# Substitutions in a minibinder against an archaeal thioredoxin

The target is thioredoxin from a Euryarchaeota archaeon.

Target sequence: MKVEIYHSPRCPDCIRAKPILERVLAQYNLEFEYVNVIENRDRAKEAGILRVPTVVIDGKIALVEHFSETELRKEIESRGAKFIS

Starting binder sequence: GEEENEEVFTLEELIEGGKEFLQYQFDIKGDIGEEDVEHVFKKYMKRIPDEEEAERFREEMEEFVEELLA

Here is the predicted structure of the unmutated complex.
Amino acid sequence: MKVEIYHSPRCPDCIRAKPILERVLAQYNLEFEYVNVIENRDRAKEAGILRVPTVVIDGKIALVEHFSETELRKEIESRGAKFIS
Amino acid sequence: GEEENEEVFTLEELIEGGKEFLQYQFDIKGDIGEEDVEHVFKKYMKRIPDEEEAERFREEMEEFVEELLA
Repeated sequence: MKVEIYHSPRCPDCIRAKPILERVLAQYNLEFEYVNVIENRDRAKEAGILRVPTVVIDGKIALVEHFSETELRKEIESRGAKFIS
Repeated sequence: GEEENEEVFTLEELIEGGKEFLQYQFDIKGDIGEEDVEHVFKKYMKRIPDEEEAERFREEMEEFVEELLA
């Protein structure tokens, strides 16, 4: 499972989401990459990223901009990840 | 809670961030408009409690969109 988090500098929604994303992904022992859309415009465009934060799992957009911890857990578990802590 | 101040940005830094995102939107869509200004404003106003500063932020976004379309 490959998790990418598309974000931009100083984005309020990205700042608020960061601790939630990091905590939950660690609870499922998932590695992830932050992709700054301002610094990686071609990559973000090819991935179809229009809004941030956007969570991409195995190359497919899973969550966009405003999502809860519950929604994040559901997307992760639906792809077979198991809660470890 | 609402008293957390992990990262505090100046109004100028928030304006820069908003413009960078509007530029990104323009680059990937080939167009930009009032809908994008509203989206960015609603996203950023959460961090701009002062109404006069929030209005200045909005004005800067509107002006930047006009510049992109010029």

All structures and binding outcomes described here are computed predictions, not measurements.

## Variant 1: E7A

With E7A, the modelled complex seems about as tightly bound as before. Glu7, in the binder's N-terminal loop, only grazes the target's Ile15, whereas alanine settles against it. Meanwhile the binder's Glu13 loses a backbone hydrogen bond to the target's Arg10, so a small gain and a small loss may cancel. The starting sequence remains the working design.

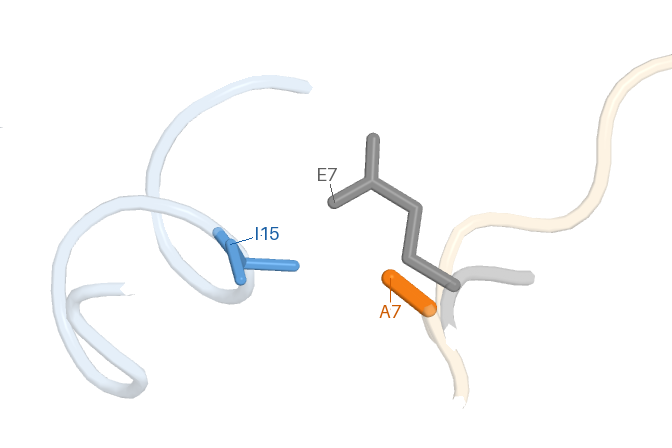
E7A beside the target's Ile15, with the old side chain in gray, the new one in orange and the target in blue. Throughout, dashed lines are the polar contacts of just the one model drawn; the description keeps to bonds found in a majority of the models.

## Variant 2: D27L and I28V

Introducing D27L and I28V into the binder's first helix increases its predicted affinity. Asp27 forms a salt bridge with the target's Arg41; leucine instead lies against that arginine and makes a backbone hydrogen bond to the target's Lys45. Val28, one carbon smaller than isoleucine, keeps the contacts with the target's Lys45 and Leu50.

Arginine and lysine have long aliphatic stems, so nonpolar neighbours can suit them, but we cannot tell which substitution brings the gain. Both enter the working design.

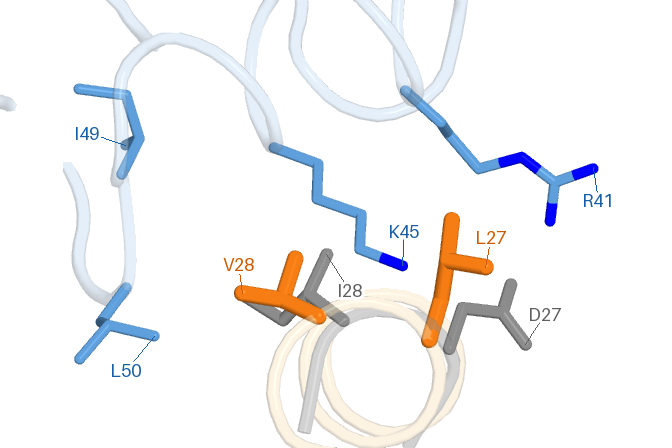
D27L and I28V with the target's Arg41, Lys45, Ile49 and Leu50.

## Variant 3: E13D

The E13D variant is expected to bind more weakly than the working design. Either acid at this first-helix position only brushes the target's Arg10, so the local contacts do not explain the result. Elsewhere some contacts form, while the binder's Phe21, His39 and Lys43 lose their packing against the target's Val52, Glu65 and Cys11, respectively. Aspartate is a poorer helix former than glutamate, which might unsettle the fit. Glu13 stays.

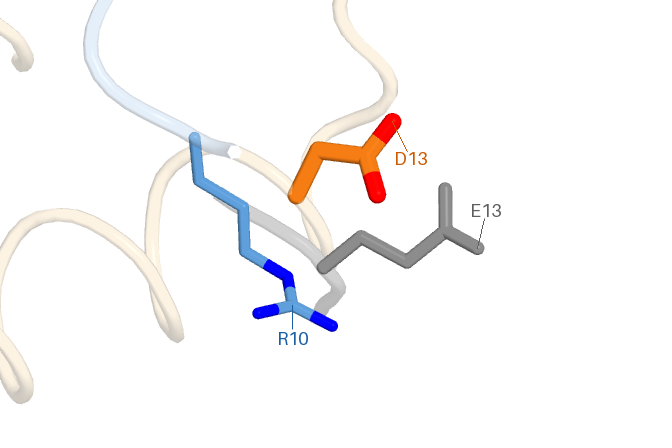
E13D near the target's Arg10.

## Variant 4: E7L, Y24V and H39Q

Carrying E7L, Y24V and H39Q, the binder is predicted to hold the target less tightly. Its Tyr24 spans the target's Val37, Arg41, Ala44 and Ile49 and hydrogen-bonds to the Ile49 backbone; valine reaches only Val37. In the binder's second helix, His39 rests on the target's Arg51 and hydrogen-bonds to its Glu65, while glutamine hardly reaches Arg51.

Leu7 does pick up the target's Ile15 and Arg16, and the whole binder shifts position. Losing the large ring at 24 is a plausible cost, though it is not isolated here. None of the three is kept.

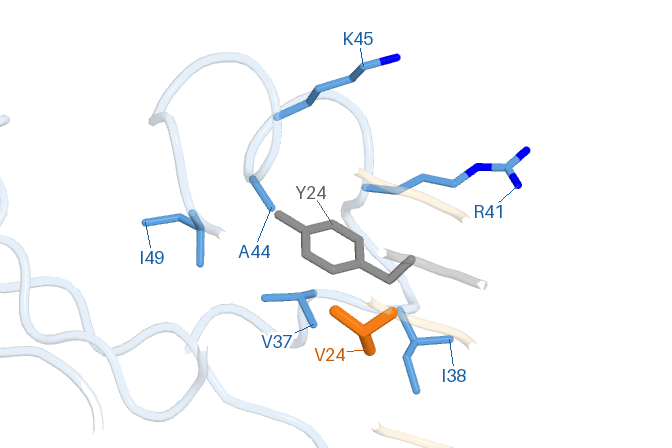
Y24V among the target's Val37, Arg41, Ala44 and Ile49.

## Variant 5: Q25L

When the binder is modified by Q25L, its predicted affinity rises sharply. Gln25, on the first helix, hydrogen-bonds to the backbone of the target's Leu50. Leucine gives up that bond and nestles against Leu50 instead. The binder's Phe21 also gains the target's Val37, while Leu27 loses its backbone bond to the target's Lys45.

The likely reason is that covering a hydrophobic side chain is worth more here than a hydrogen bond that water could also supply. Q25L joins the working design.

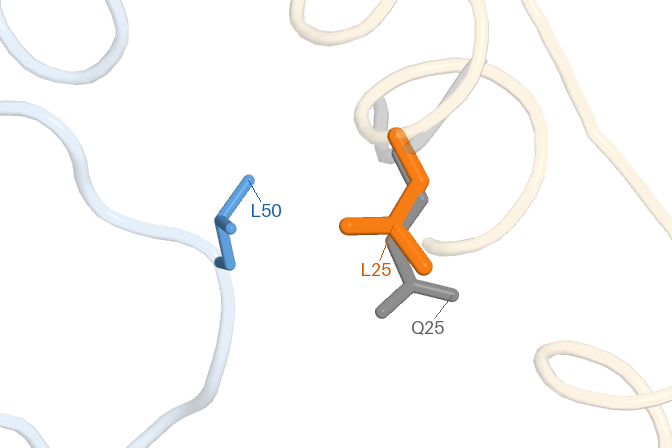
Q25L next to the target's Leu50.

## Variant 6: F21Y

With F21Y, the modelled complex seems more loosely bound. The binder's Phe21 sits among the target's Val37, Arg51 and Val52. Tyrosine adds a hydrogen bond to the backbone of the target's Leu50 but keeps only Val52 of those three partners. Accommodating the hydroxyl probably draws the ring out of a good nonpolar fit, and the new bond does not repay that. Phe21 is retained.

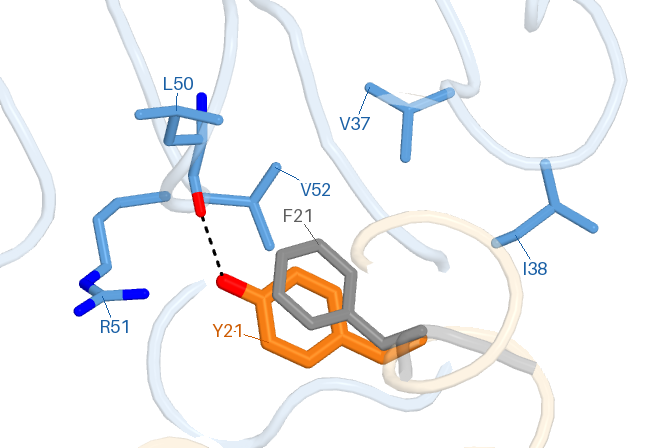
F21Y with the target's Val37, Leu50, Arg51 and Val52.

## Variant 7: E20I and K43Y

Introducing E20I and K43Y greatly decreases the predicted affinity. The binder's Glu20 pairs with the target's Arg10, and isoleucine trades that salt bridge for contact with the target's Pro9 and Ile38. On the second helix, Lys43 bridges two target acids, Asp13 and Glu65. Tyrosine touches both and preserves the hydrogen bond to the backbone of the target's Val52, but cannot balance their charge.

The binder's Phe21 and Tyr24 also lose some packing. Broken ion pairs seem the likeliest cause, with the share of each substitution unknown. Both are discarded.

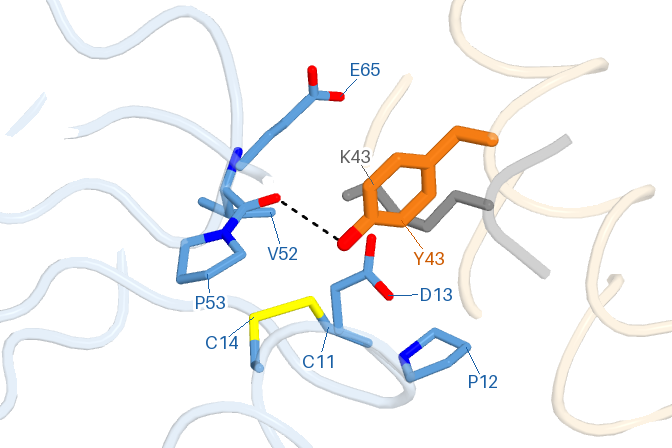
K43Y amid the target's Cys11, Asp13, Val52 and Glu65.

## Variant 8: E7S, R47D and E59R

The variant with E7S, R47D and E59R is expected to bind more strongly than the working design. Arg47, in the loop after the binder's second helix, leans on the target's Pro12 and Ile15. Aspartate keeps Pro12 and forms a salt bridge with the target's Arg16. Neither Ser7 nor Arg59, in the third helix, has a lasting contact with the target.

Packing around the target's Pro12 also rearranges, as the binder's Phe9 and Leu14 gain contact and Lys43 loses it. The charge reversal at 47 is the most natural explanation, although the three substitutions are assessed together. All are carried forward.

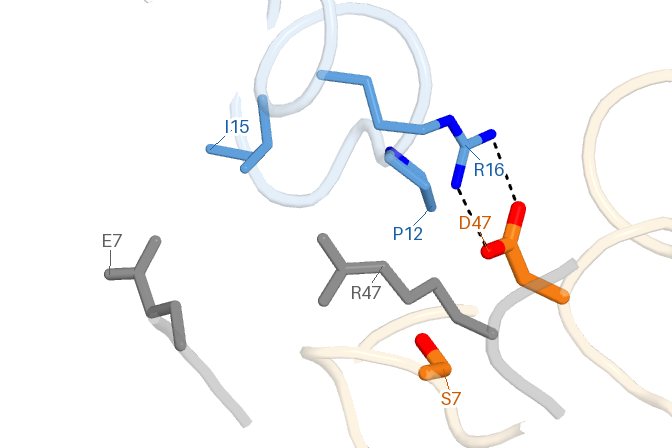
R47D and E7S with the target's Pro12, Ile15 and Arg16.

## Variant 9: F21E

Carrying F21E, the binder is predicted to grip the target less tightly. The ring's contacts with the target's Arg51 and Val52 disappear, and the new carboxylate lies close to the target's Glu65. The binder's Lys43 also loses its salt bridge to the target's Asp13. Lost packing and repulsion between acids probably both contribute, and the working design keeps Phe21.

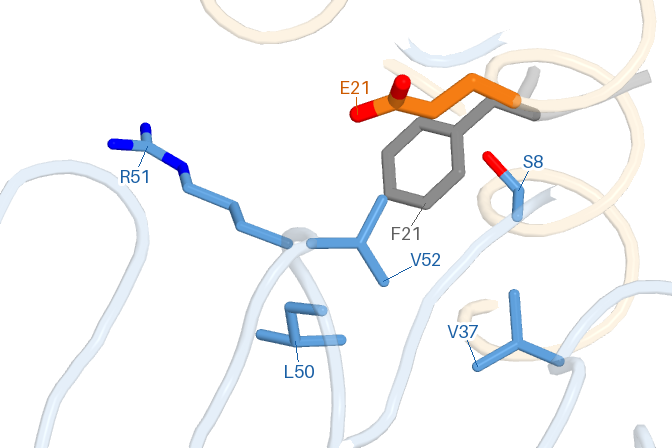
F21E near the target's Val37, Leu50, Arg51 and Val52.

## Variant 10: E16Q, Y24F and L27D

When the binder takes on E16Q, Y24F and L27D, its computed affinity holds roughly steady. Gln16 still touches the target's Arg10 but lacks the salt bridge that glutamate makes, while Asp27 restores one with the target's Arg41. Phe24 cannot hydrogen-bond to the backbone of the target's Ile49, yet it covers that residue along with Val37, Arg41 and Ala44.

This suggests that the ring at 24 matters more than its hydroxyl, though gains and losses could be offsetting each other. The working design is unchanged.

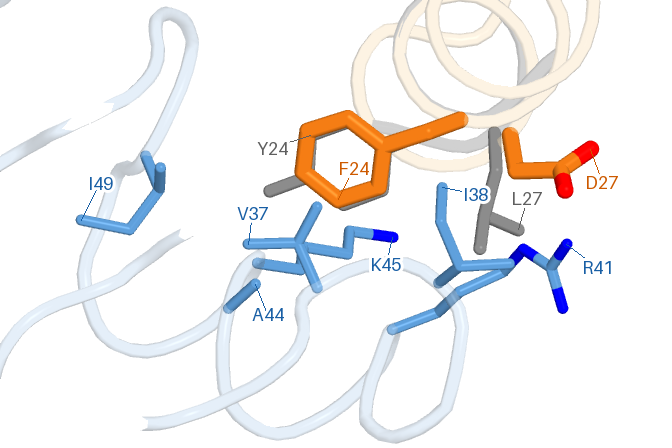
Y24F and L27D with the target's Val37, Arg41, Ala44 and Ile49.

## Variant 11: E6A, F9L and Y24F

With E6A, F9L and Y24F, the modelled complex seems about as tightly bound as the working design. Binder position 6 has no stable target contact with either side chain. In the same loop, Leu9 meets the target's Arg10, Pro12 and Ile15, just as phenylalanine does. Phe24 again exchanges its hydrogen bond for packing on the target's Ile49, this time with no new salt bridge to compensate, which strengthens the case that the hydroxyl is dispensable. The substitutions are not adopted.

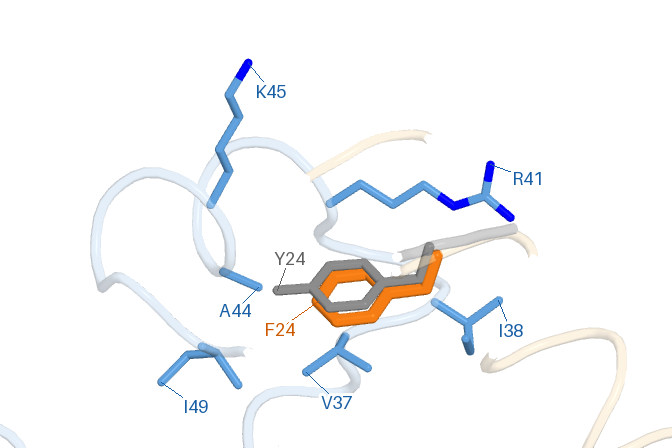
Y24F against the target's Val37, Arg41, Ala44 and Ile49.

## Variant 12: F9E, E20F and L27E

Introducing F9E, E20F and L27E lowers the predicted affinity by a wide margin. The binder's Glu9 gains a salt bridge to the target's Arg10 but loses the ring's contact with the target's Pro12. Phe20 abandons its own link to that arginine for the target's Ile38, and Glu27 pairs with the target's Arg41. The binder's Leu14 also comes off Pro12.

New salt bridges are evidently not enough. A charge beside the target's nonpolar Pro12 and Ile15, the removal of Glu20, or both may be responsible. All three substitutions are dropped.

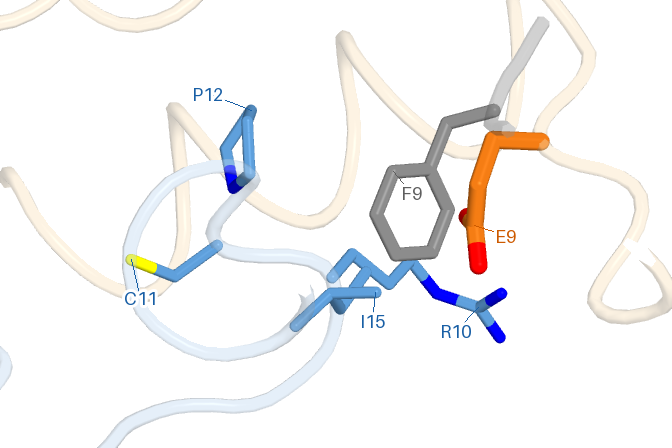
F9E beside the target's Arg10, Cys11, Pro12 and Ile15.

## Variant 13: E6A, L27D and Y44F

The variant with E6A, L27D and Y44F is expected to bind on a par with the working design. Ala6 again finds no regular partner, and Asp27 swaps packing on the target's Arg41 for a salt bridge. On the binder's second helix, Phe44 loses tyrosine's hydrogen bond to the backbone of the target's Arg10 but stays against its Pro12. Aromatic rings sit well on proline, which may be the main job of this position. Nothing is carried forward.

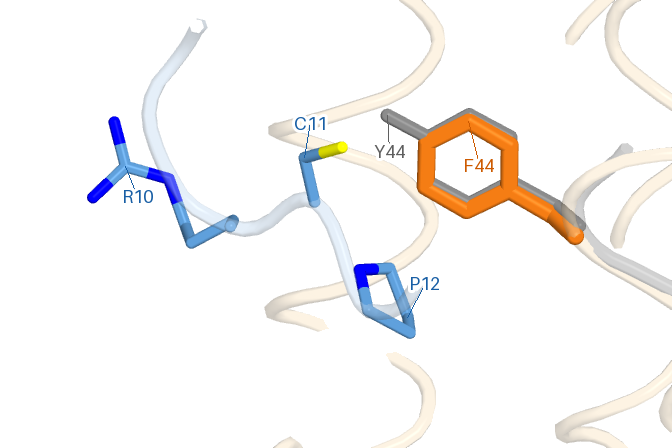
Y44F with the target's Arg10, Cys11 and Pro12.

## Variant 14: E20D, F21Y and Y24H

Carrying E20D, F21Y and Y24H, the binder is predicted to hold the target far less tightly. Asp20 keeps the charge but, perhaps because it is shorter, misses the target's Arg10 and lies against its Ile38. Tyr21 again bonds to the backbone of the target's Leu50, now at the expense of Val52. His24 retains the hydrogen bond to the target's Ile49 and the contact with Val37, but no longer covers Arg41 or Ala44.

F21Y alone is unfavorable in variant 6, and the reduced reach at 20 and 24 plausibly adds to the cost. The set is rejected.

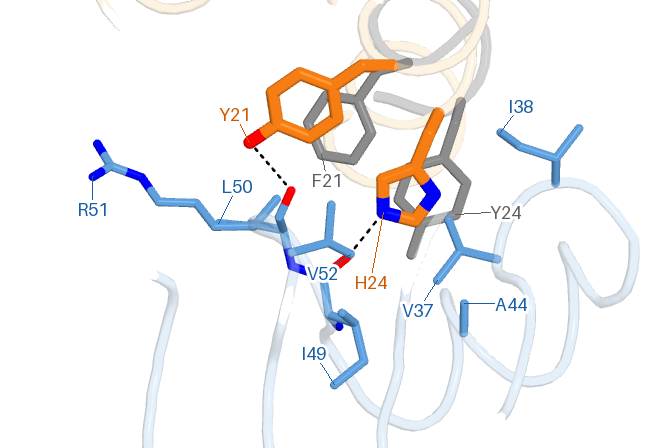
Y24H and F21Y with the target's Val37, Ala44, Ile49, Leu50, Arg51 and Val52.

## Variant 15: D47N

When the binder is modified by D47N, its computed affinity falls. Asparagine is nearly the same size as aspartate and still touches the target's Pro12, but the salt bridge to the target's Arg16 is gone. The binder's Phe9 and Leu14 also slip off Pro12. This near-match in shape points to the negative charge as the useful feature, supporting the reading of variant 8. Asp47 stays.

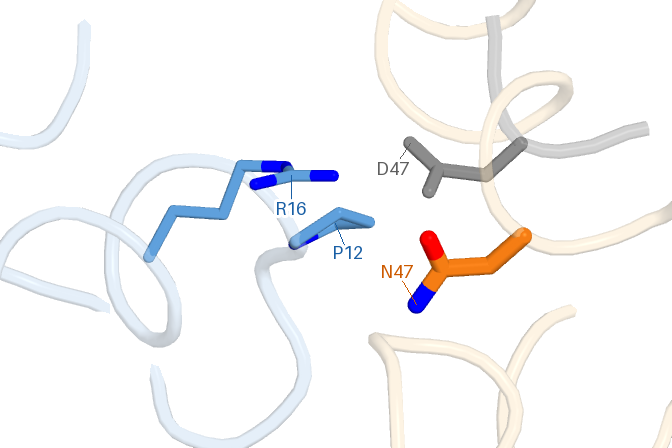
D47N by the target's Pro12 and Arg16.

## Variant 16: F9L

With F9L alone, the modelled complex seems about as tightly bound as before. Leucine preserves the contacts with the target's Arg10, Pro12 and Ile15, and the binder's Ser7 now touches Pro12 as well. Position 9 appears to need hydrophobic bulk, which need not be aromatic. The working design keeps Phe9.

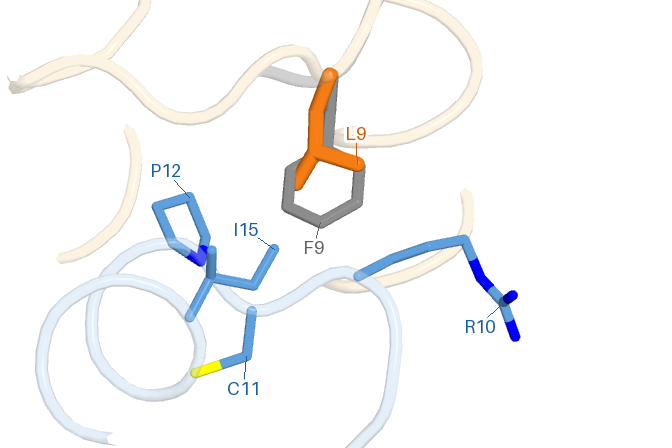
F9L alongside the target's Arg10, Cys11, Pro12 and Ile15.

## The final design

The best design overall is variant 8, which carries E7S, Q25L, D27L, I28V, R47D and E59R. It is predicted to bind far better than the starting binder, and its interface is modelled with confidence.

Final binder sequence: GEEENESVFTLEELIEGGKEFLQYLFLVKGDIGEEDVEHVFKKYMKDIPDEEEAERFRREMEEFVEELLA

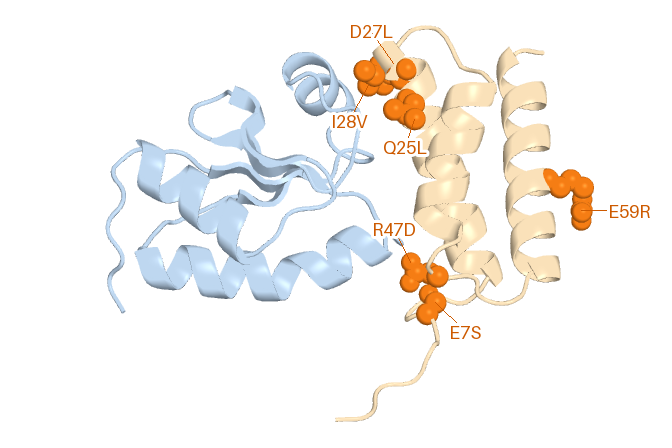
The whole final complex, with the target in pale blue, the binder in pale orange and side chains that differ from the start as orange spheres.

## What this target wants from a binder

The predictions favor a nonpolar face on the binder's first helix, laid over the target's Val37, Ala44 and the loop from Ile49 to Val52. Leucine at 25, against the target's Leu50, gives the clearest single gain. Position 21 does better with phenylalanine than with tyrosine or glutamate, and position 24 appears to want a large aromatic ring, either tyrosine or phenylalanine. Position 27 seems to accept leucine or aspartate, while the contribution of Val28 is not isolated. Around the target's Pro12, the models accept phenylalanine or leucine at binder position 9, and tyrosine or phenylalanine at 44.

They also favor matched charges around this packing: aspartate at 47 for the target's Arg16, glutamate at 20 for its Arg10, and lysine at 43 for its Asp13 and Glu65. Only the first is supported by a single substitution; the others are inferred from combined changes.

On these predictions, it is best to avoid breaking those ion pairs, shortening the binder's Glu13 or Glu20, shrinking the side chain at 24, or placing an acid at 9 or 21. An extra hydrogen bond or salt bridge is not expected to help if it displaces good hydrophobic packing.